Nanobody mutations at an interface with 2-hydroxy-3-oxopropionate reductase

The starting design was a nanobody (VHH) modelled against 2-hydroxy-3-oxopropionate reductase from Bacillota, possibly a single domain of the enzyme. All structures and outcomes here were computed predictions, not experimental measurements.

Target sequence: MPLFEAMGKNIIYCGNSGMGQHTKMANQIAIAGAVTGVAEAIIYAEKMGLDQNTMLNAISAGAAGSWQMTNNGPKMINHDTTPGFFIKHFVKDMNIALDCATKNNLELPVLKLVQSMYQDMIDHGEEDLGTQAIYEYYLHK

Starting nanobody: QVQLVESGGGLVQAEGSLRLSCLVSGDVSGSNVLGWYRQAPGKQREFVARIIGGVLLQYADSVRGRFTISKDNSKKTLYLQMGSLQPEDTAVYYCRLVDGRTYWGQGTQVTVSS

Backbone model:
Amino acid sequence: MPLFEAMGKNIIYCGNSGMGQHTKMANQIAIAGAVTGVAEAIIYAEKMGLDQNTMLNAISAGAAGSWQMTNNGPKMINHDTTPGFFIKHFVKDMNIALDCATKNNLELPVLKLVQSMYQDMIDHGEEDLGTQAIYEYYLHK
Amino acid sequence: QVQLVESGGGLVQAEGSLRLSCLVSGDVSGSNVLGWYRQAPGKQREFVARIIGGVLLQYADSVRGRFTISKDNSKKTLYLQMGSLQPEDTAVYYCRLVDGRTYWGQGTQVTVSS
Repeated sequence: MPLFEAMGKNIIYCGNSGMGQHTKMANQIAIAGAVTGVAEAIIYAEKMGLDQNTMLNAISAGAAGSWQMTNNGPKMINHDTTPGFFIKHFVKDMNIALDCATKNNLELPVLKLVQSMYQDMIDHGEEDLGTQAIYEYYLHK
Repeated sequence: QVQLVESGGGLVQAEGSLRLSCLVSGDVSGSNVLGWYRQAPGKQREFVARIIGGVLLQYADSVRGRFTISKDNSKKTLYLQMGSLQPEDTAVYYCRLVDGRTYWGQGTQVTVSS
């Protein structure tokens, strides 16, 4: 019988996990793509001379919109790294998802790259920042 | 097993150039962070340059414009071209890979004489 370890209210572990637990892993996989996509969009806007807030307002209600864009996009622009969700917890989730993927011969190249970027941030003492701090990693500050 | 082997260190005069190599062996994905760090005597190891996902290049402010990071995928080799070297660049230089976990090479000594 697999051992479940609490992470907040919801623990997910590869093995005999139920379908609801895999839904939470899929959620974290989608977040990894969304948060980095928002960061890169904000970087693009600045490089091209767009006002970053105007850009976010223009696209947030459309097909590009996401919780990450609406809630973490403004924090990125303001260089606000205070956590809503800690990098250390996000990396733990991504590691679980990658472990499950590897055991099932599933390659998730976007997730693997995102995990490597956040792991790099942990290795530099940034584990207690919010996940939106990936924007600072792209800027290399 | 993943292994990183640095080479190309040595003694060079100020304003000189040196190219470091890091041979990357083992089963390594393309979705990784690969780079160079350095440690001077009595100092903490510090970031020098990295390649993220094979495409995004980043440099520490102290080396931007003087150092160039590159990779030859066919040779599985990461390079650091160091130009306009100064005595403060003297350090042990380490190759680093983040690919699921973090791997370090053994380091190569670079000494810049004035």

Residues are numbered sequentially along each chain, not by an antibody scheme. The nanobody sat across a mostly helical surface. Its CDR1 loop lay on target P109, K112, L113, S116 and M117, while CDR2 covered M117, Y137, Y138 and the loop residue H140. Binder R50 in CDR2 formed a salt bridge with target D120, and R96 in CDR3 paired with D120 and D123. From the framework, Y37 and F47 reached target H124 and H140, respectively. Each step mutated the baseline, meaning the best nanobody so far, and was judged against it.

Step 1. Mutating S to Y at position 31, in CDR1, made the modelled interaction stronger. Serine had rested against target P109, K112 and L113 and hydrogen-bonded to the P109 backbone. Tyrosine kept the packing without that bond. Elsewhere, binder R50 gained a hydrogen bond to target H140, and binder D99 lost its salt bridge to K112. A ring tipped with a hydroxyl may have suited this patch, which mixed nonpolar surface with a charged lysine. This design became the baseline.

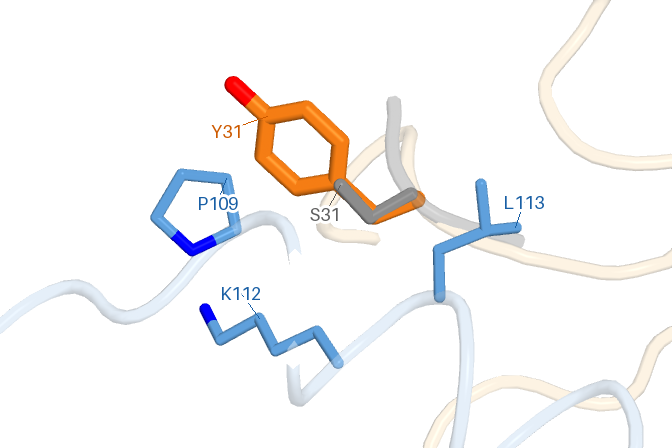
S to Y at position 31, with the old side chain in gray, the new one in orange, and target P109, K112 and L113 in blue. In every panel, a dashed line is a polar contact in that particular model; the description keeps to bonds found in a majority of the models.

Step 2. With Y to I at position 31 and I to P at position 52, in CDR2, predicted binding was much weaker. I31 still touched target P109, K112 and L113, and P52 still met M117 and Y137, but binder Q58 and Y59 lost their contacts with target H140. Proline restricts the backbone and may have disturbed CDR2, although the effects of the paired mutations could not be separated. Neither was kept.

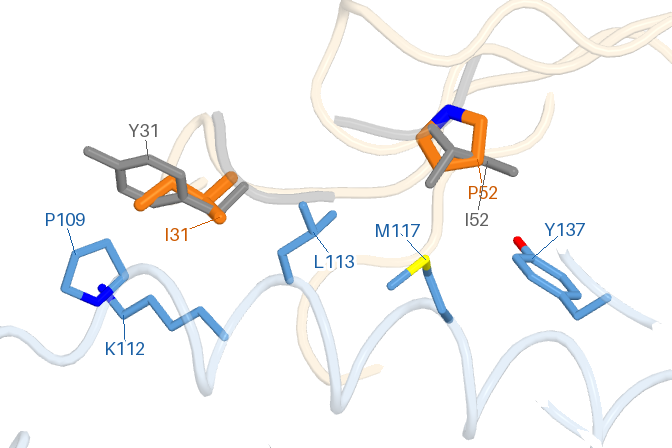
Y to I at position 31 and I to P at position 52, with target P109, K112, L113, M117 and Y137.

Step 3. The mutation I to L at position 52 left the modelled interaction far weaker. Isoleucine had nestled against target M117 and Y137, whereas the leucine variant could not be placed reliably. These side chains share size and hydrophobicity but branch at different carbons, which suggested that shape mattered here. The baseline kept I52.

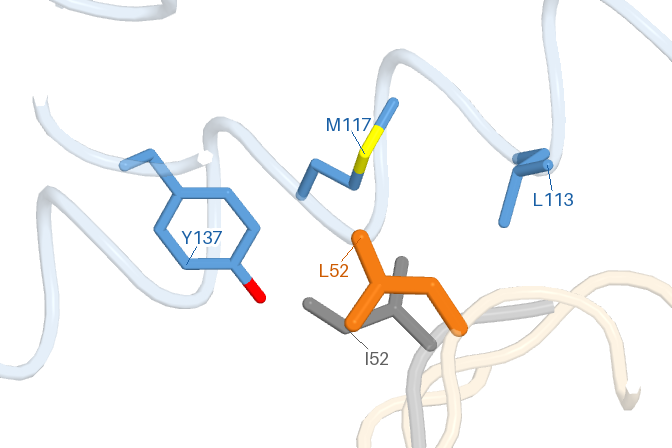
I to L at position 52, beside target L113, M117 and Y137.

Step 4. Y to K at position 31 came with Y to P at position 59, in CDR2, and predicted binding was far weaker. In the baseline, Y31 lay on target P109, K112 and L113, and the Y59 backbone hydrogen-bonded to target H140. The variant gave no dependable pose and was dropped. Lysine might have been repelled by target K112, and proline lacks a backbone amide hydrogen to donate, so either could have been responsible.

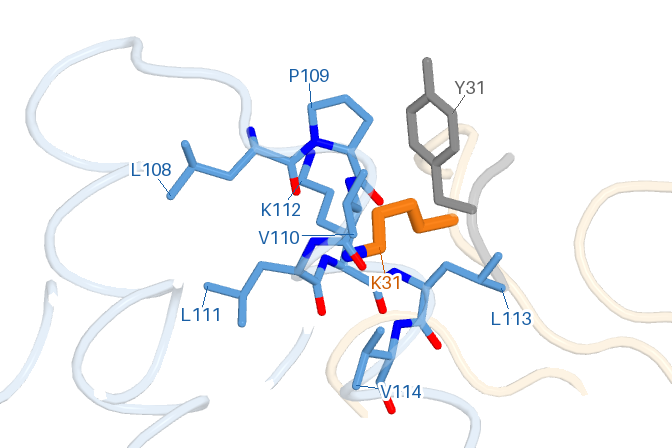
Y to K at position 31, with the variant laid onto the earlier design's pose near target P109, K112 and L113.

Step 5. After Q to F at position 58 and Y to D at position 59, the modelled interaction got much weaker. Binder Q58 had hydrogen-bonded to the backbone of target Y137 and Y138 and leaned on H140, beside the backbone bond from Y59. Phenylalanine's side chain cannot make glutamine's hydrogen bonds, a plausible cost, but the pose was uncertain and the aspartate may also have contributed. Both mutations were discarded.

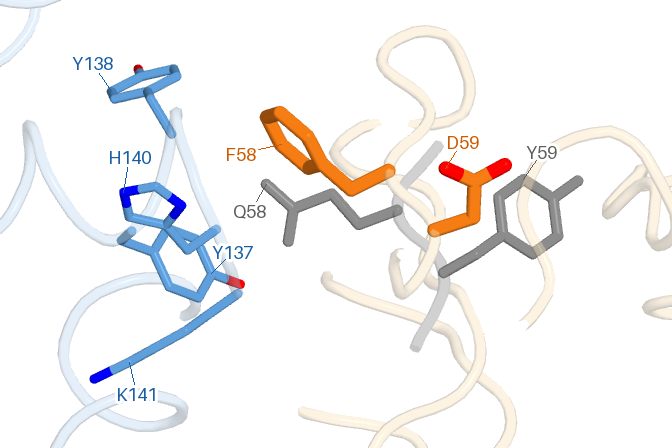
Q to F at position 58 and Y to D at position 59, with target Y137, Y138, H140 and K141.

Step 6. Combining G to S at position 30, in CDR1, with D to E at position 99, in CDR3, gave stronger predicted binding. Position 30 had no consistent contact before or after. D99 also had none in the baseline, but E99 settled against target K112. Glutamate's extra carbon may have helped it reach the lysine, though the contact was packing rather than a salt bridge. Neither mutation was tested alone, and both entered the baseline.

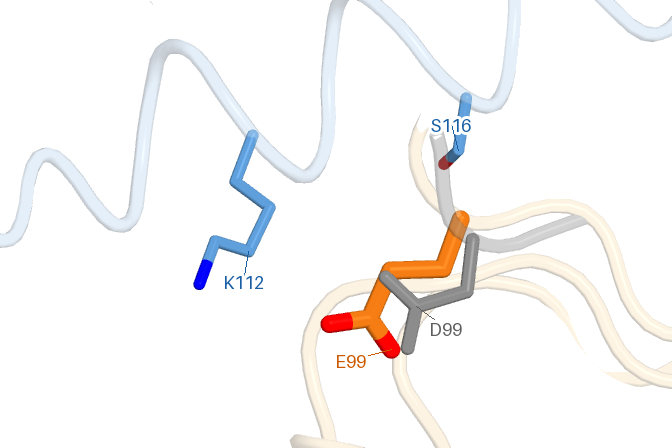
D to E at position 99, near target K112 and S116.

Step 7. Changing N to W at position 32, in CDR1, made predicted binding much weaker. Asparagine had only grazed target L113 and S116, and with tryptophan no reliable placement emerged. Light contact need not mean spare room, and the large ring may have crowded the target helix or its own loop. N32 stayed.

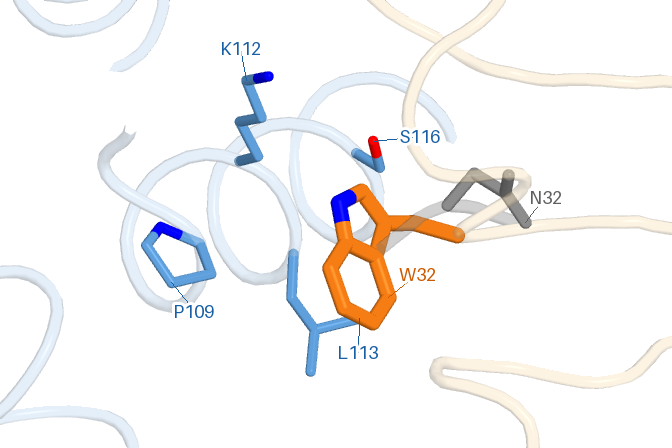
N to W at position 32, with target P109, K112, L113 and S116.

Step 8. With V to T at position 98, in CDR3, the modelled interaction got weaker. Valine had packed against target S116 and Q119. Threonine exchanged that packing for hydrogen bonds with S116, involving the backbone of each partner. The side chains are similar in shape, so the new bonds perhaps failed to repay the lost nonpolar contact and the cost of drawing a hydroxyl out of water. Valine was retained.

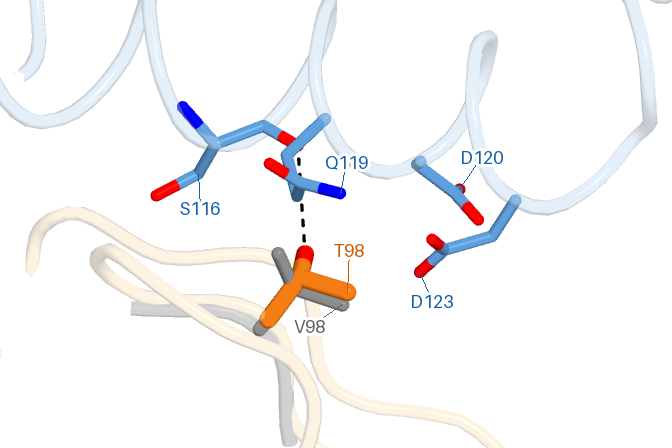
V to T at position 98, beside target S116, Q119, D120 and D123.

Step 9. I to L at position 52, now on the baseline carrying S30 and E99, again gave far weaker predicted binding. This time the contacts could be read: leucine touched target Y137 but no longer M117, while binder V98 gained a backbone hydrogen bond to target S116. This supported the idea that isoleucine's shape fitted the surface formed by M117 and Y137. The mutation was set aside.

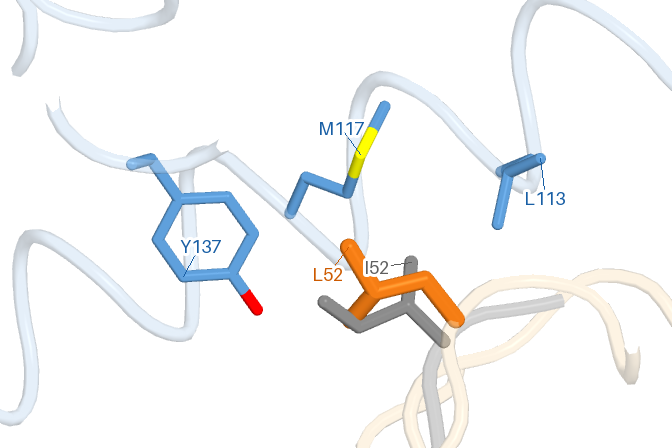
I to L at position 52, with target L113, M117 and Y137.

Step 10. The mutation R to K at position 96, in CDR3, made the modelled interaction stronger. Like arginine, lysine formed salt bridges with target D120 and D123 and lay against D123. Binder T102 also gained packing on D123. The slimmer side chain may have let its neighbors settle while preserving the positive charge facing this acidic patch, though the similar contacts explained little. K96 joined the baseline.

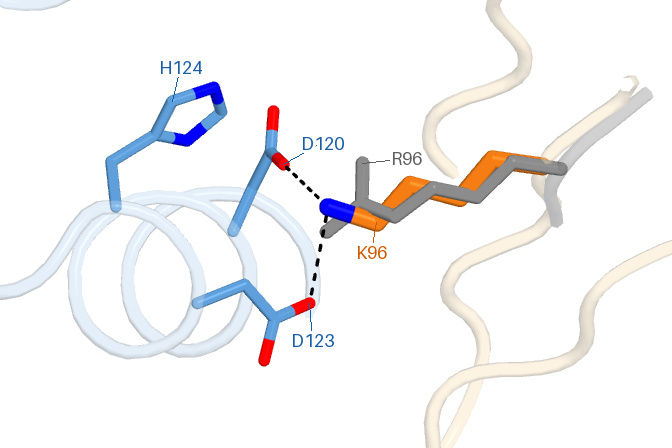
R to K at position 96, with target D120, D123 and H124.

Step 11. Following V to H at position 33, in CDR1, predicted binding was much weaker. Valine had sat on target S116 and M117. Histidine kept those contacts, pressed on D120 and hydrogen-bonded to S116, D120 and Y137. Binder S29, R50 and I52 gained contacts too, but Y31 came away from target P109, K112 and L113. That loss, or the cost of burying a larger polar ring, may have outweighed the added bonds. The baseline kept V33.

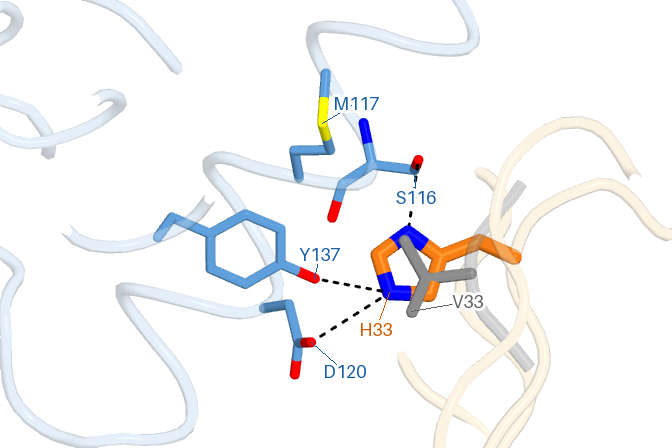
V to H at position 33, among target S116, M117, D120 and Y137.

Step 12. Mutating R to F at position 50 made the modelled interaction far weaker. Arginine had paired with target D120 and rested on Y137, while the variant had no trustworthy pose. Phenylalanine could in principle pack against a tyrosine, but it offered no charge for D120, a likely reason for the decline. R50 remained.

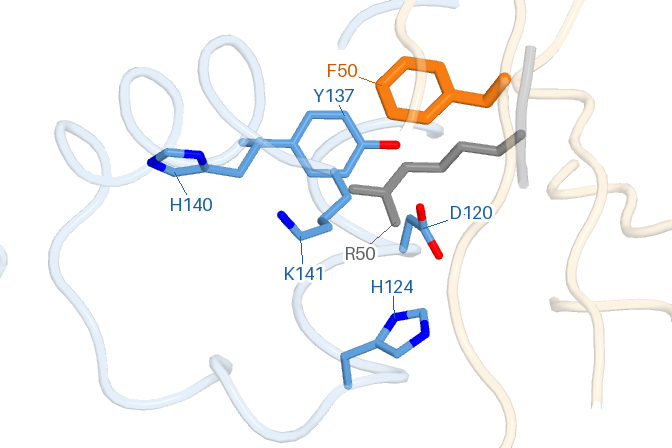
R to F at position 50, near target D120, H124, Y137 and H140.

Step 13. With Y to F at position 31, predicted binding was weaker. Tyrosine had covered target P109, K112 and L113, but phenylalanine held no lasting contact. Binder N32 instead touched L113 and hydrogen-bonded to S116 and the K112 backbone. Since only a hydroxyl was removed, that group seemed to help position the ring, although it had shown no hydrogen bond to the target. Tyrosine was kept.

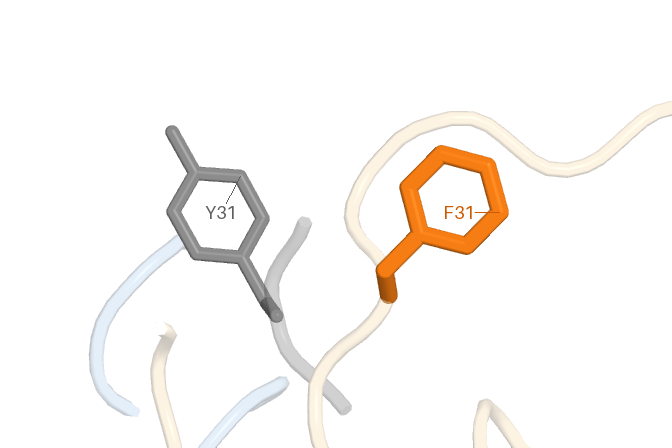
Y to F at position 31, with the old binder laid onto the new pose and no target residue close enough to be drawn.

Step 14. I to V at position 52 was paired with G to P at position 100, in CDR3, and the modelled interaction got much weaker. V52 still met target M117 and Y137, and P100 preserved glycine's backbone hydrogen bond to target Q115. Binder V98 lost contact with target D120, which hardly explained so large a decline. Looser packing by valine or backbone strain from proline were both possible. Neither was carried forward.

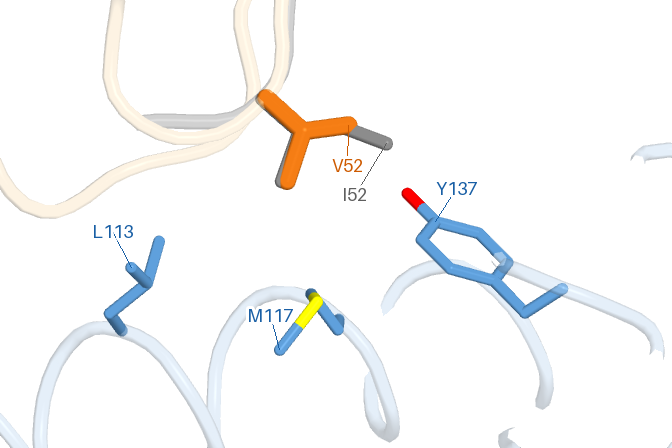
I to V at position 52, beside target L113, M117 and Y137.

Step 15. Changing V to P at position 33 gave far weaker predicted binding. Valine had fitted against target S116 and M117, but the variant's position on the target was unresolved. Proline is also small and nonpolar, so its constrained backbone was the likelier problem, perhaps distorting the strand leaving CDR1. The baseline was unchanged.

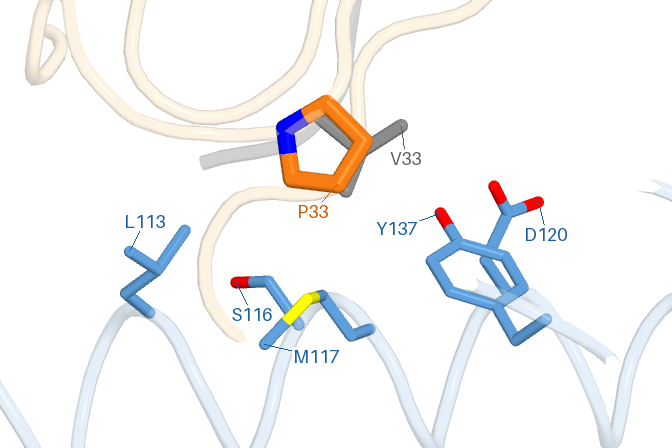
V to P at position 33, with target L113, S116, M117, D120 and Y137.

Step 16. After G to A at position 100, the modelled interaction got far weaker. Glycine's backbone had hydrogen-bonded to target Q115, and adding just a methyl group left no convincing pose. Glycine permits tight approaches and backbone angles that other residues resist, and CDR3 may have needed either. Alanine was rejected.

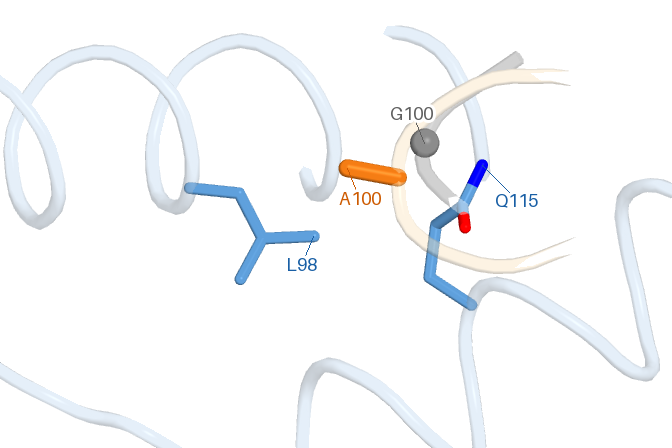
G to A at position 100, near target L98 and Q115.

Step 17. Together, Y to W at position 31 and N to L at position 32 made predicted binding weaker. Tryptophan lost tyrosine's hold on target P109, K112 and L113. Leucine packed against K112, L113 and S116, where asparagine had made only glancing contact, and binder G100 gained a backbone hydrogen bond to target S116. As in step 13, contacts from position 32 apparently did not replace those of Y31, though neither mutation was isolated. Both were dropped.

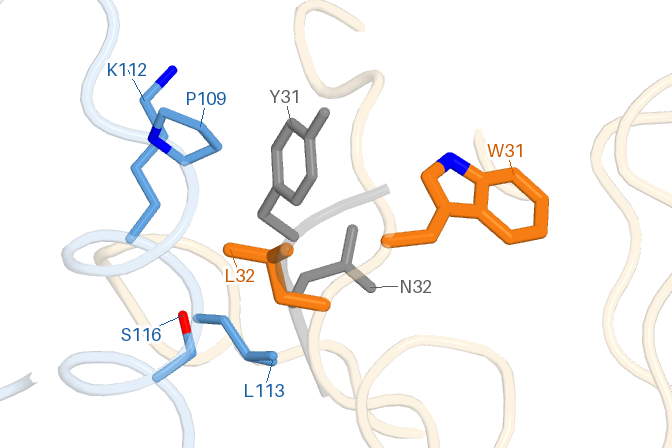
Y to W at position 31 and N to L at position 32, with target P109, K112, L113 and S116.

Step 18. The mutation G to S at position 100 left the modelled interaction much weaker. The nanobody shifted, and serine merely brushed target N95 in place of glycine's backbone bond to Q115. Binder Y59 lost its bond to target H140, and binder T102 its packing on D123. Like the alanine result, this suggested that a side chain here disturbed how the whole nanobody sat. G100 stayed.

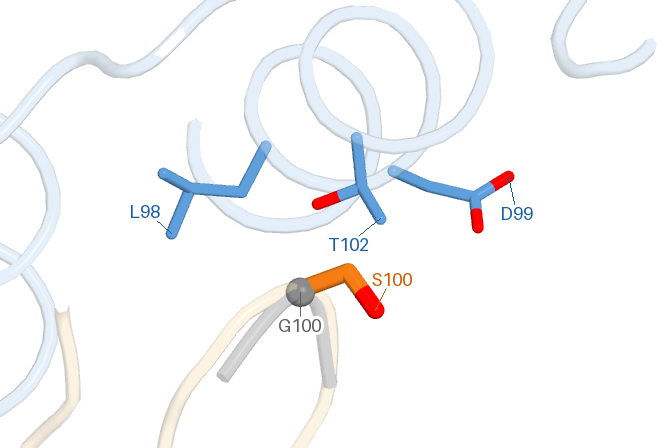
G to S at position 100, with the old binder laid onto the new pose near the target's L98, D99 and T102.

The best design was the baseline established in step 10. It carried G to S at position 30, S to Y at position 31, R to K at position 96 and D to E at position 99. Its predicted binding was much stronger than the starting design's, and its interface was modelled with confidence.

Final nanobody: QVQLVESGGGLVQAEGSLRLSCLVSGDVSSYNVLGWYRQAPGKQREFVARIIGGVLLQYADSVRGRFTISKDNSKKTLYLQMGSLQPEDTAVYYCKLVEGRTYWGQGTQVTVSS

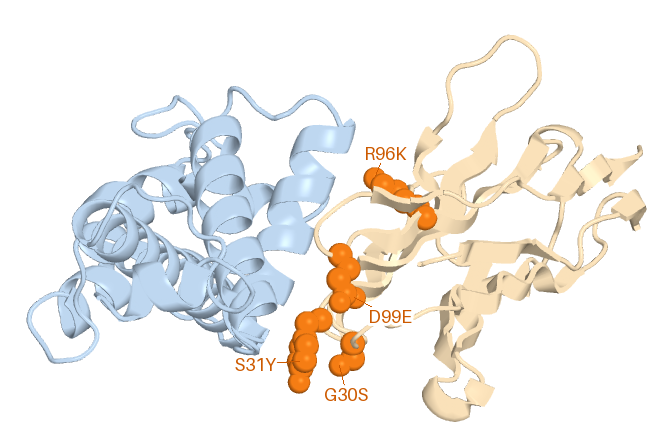
The whole final complex, with the target in pale blue, the binder in pale orange and the side chains that differ from the start as orange spheres.

The predictions favored a binder with positive charge facing target D120 and D123, supplied by arginine at position 50 and lysine at 96. Along the helices they preferred tyrosine at 31 against target P109, K112 and L113, valines at 33 and 98 near S116, and isoleucine at 52 against M117 and Y137. They also favored glycine at 100, bonded through its backbone to target Q115. Binder Q58 and Y59 supplied hydrogen bonds around target Y137, Y138 and H140, while binder Y37, F47, L56 and T102 made contacts but were never varied. S30 and E99 helped as a pair, though neither held a steady contact in the final model. The changes to avoid, by these predictions, were removing the charge at 50, swapping the ring at 31, placing tryptophan at 32, reshaping 52, trading the valines for polar residues, introducing proline at the contact positions tried, and adding a side chain at 100.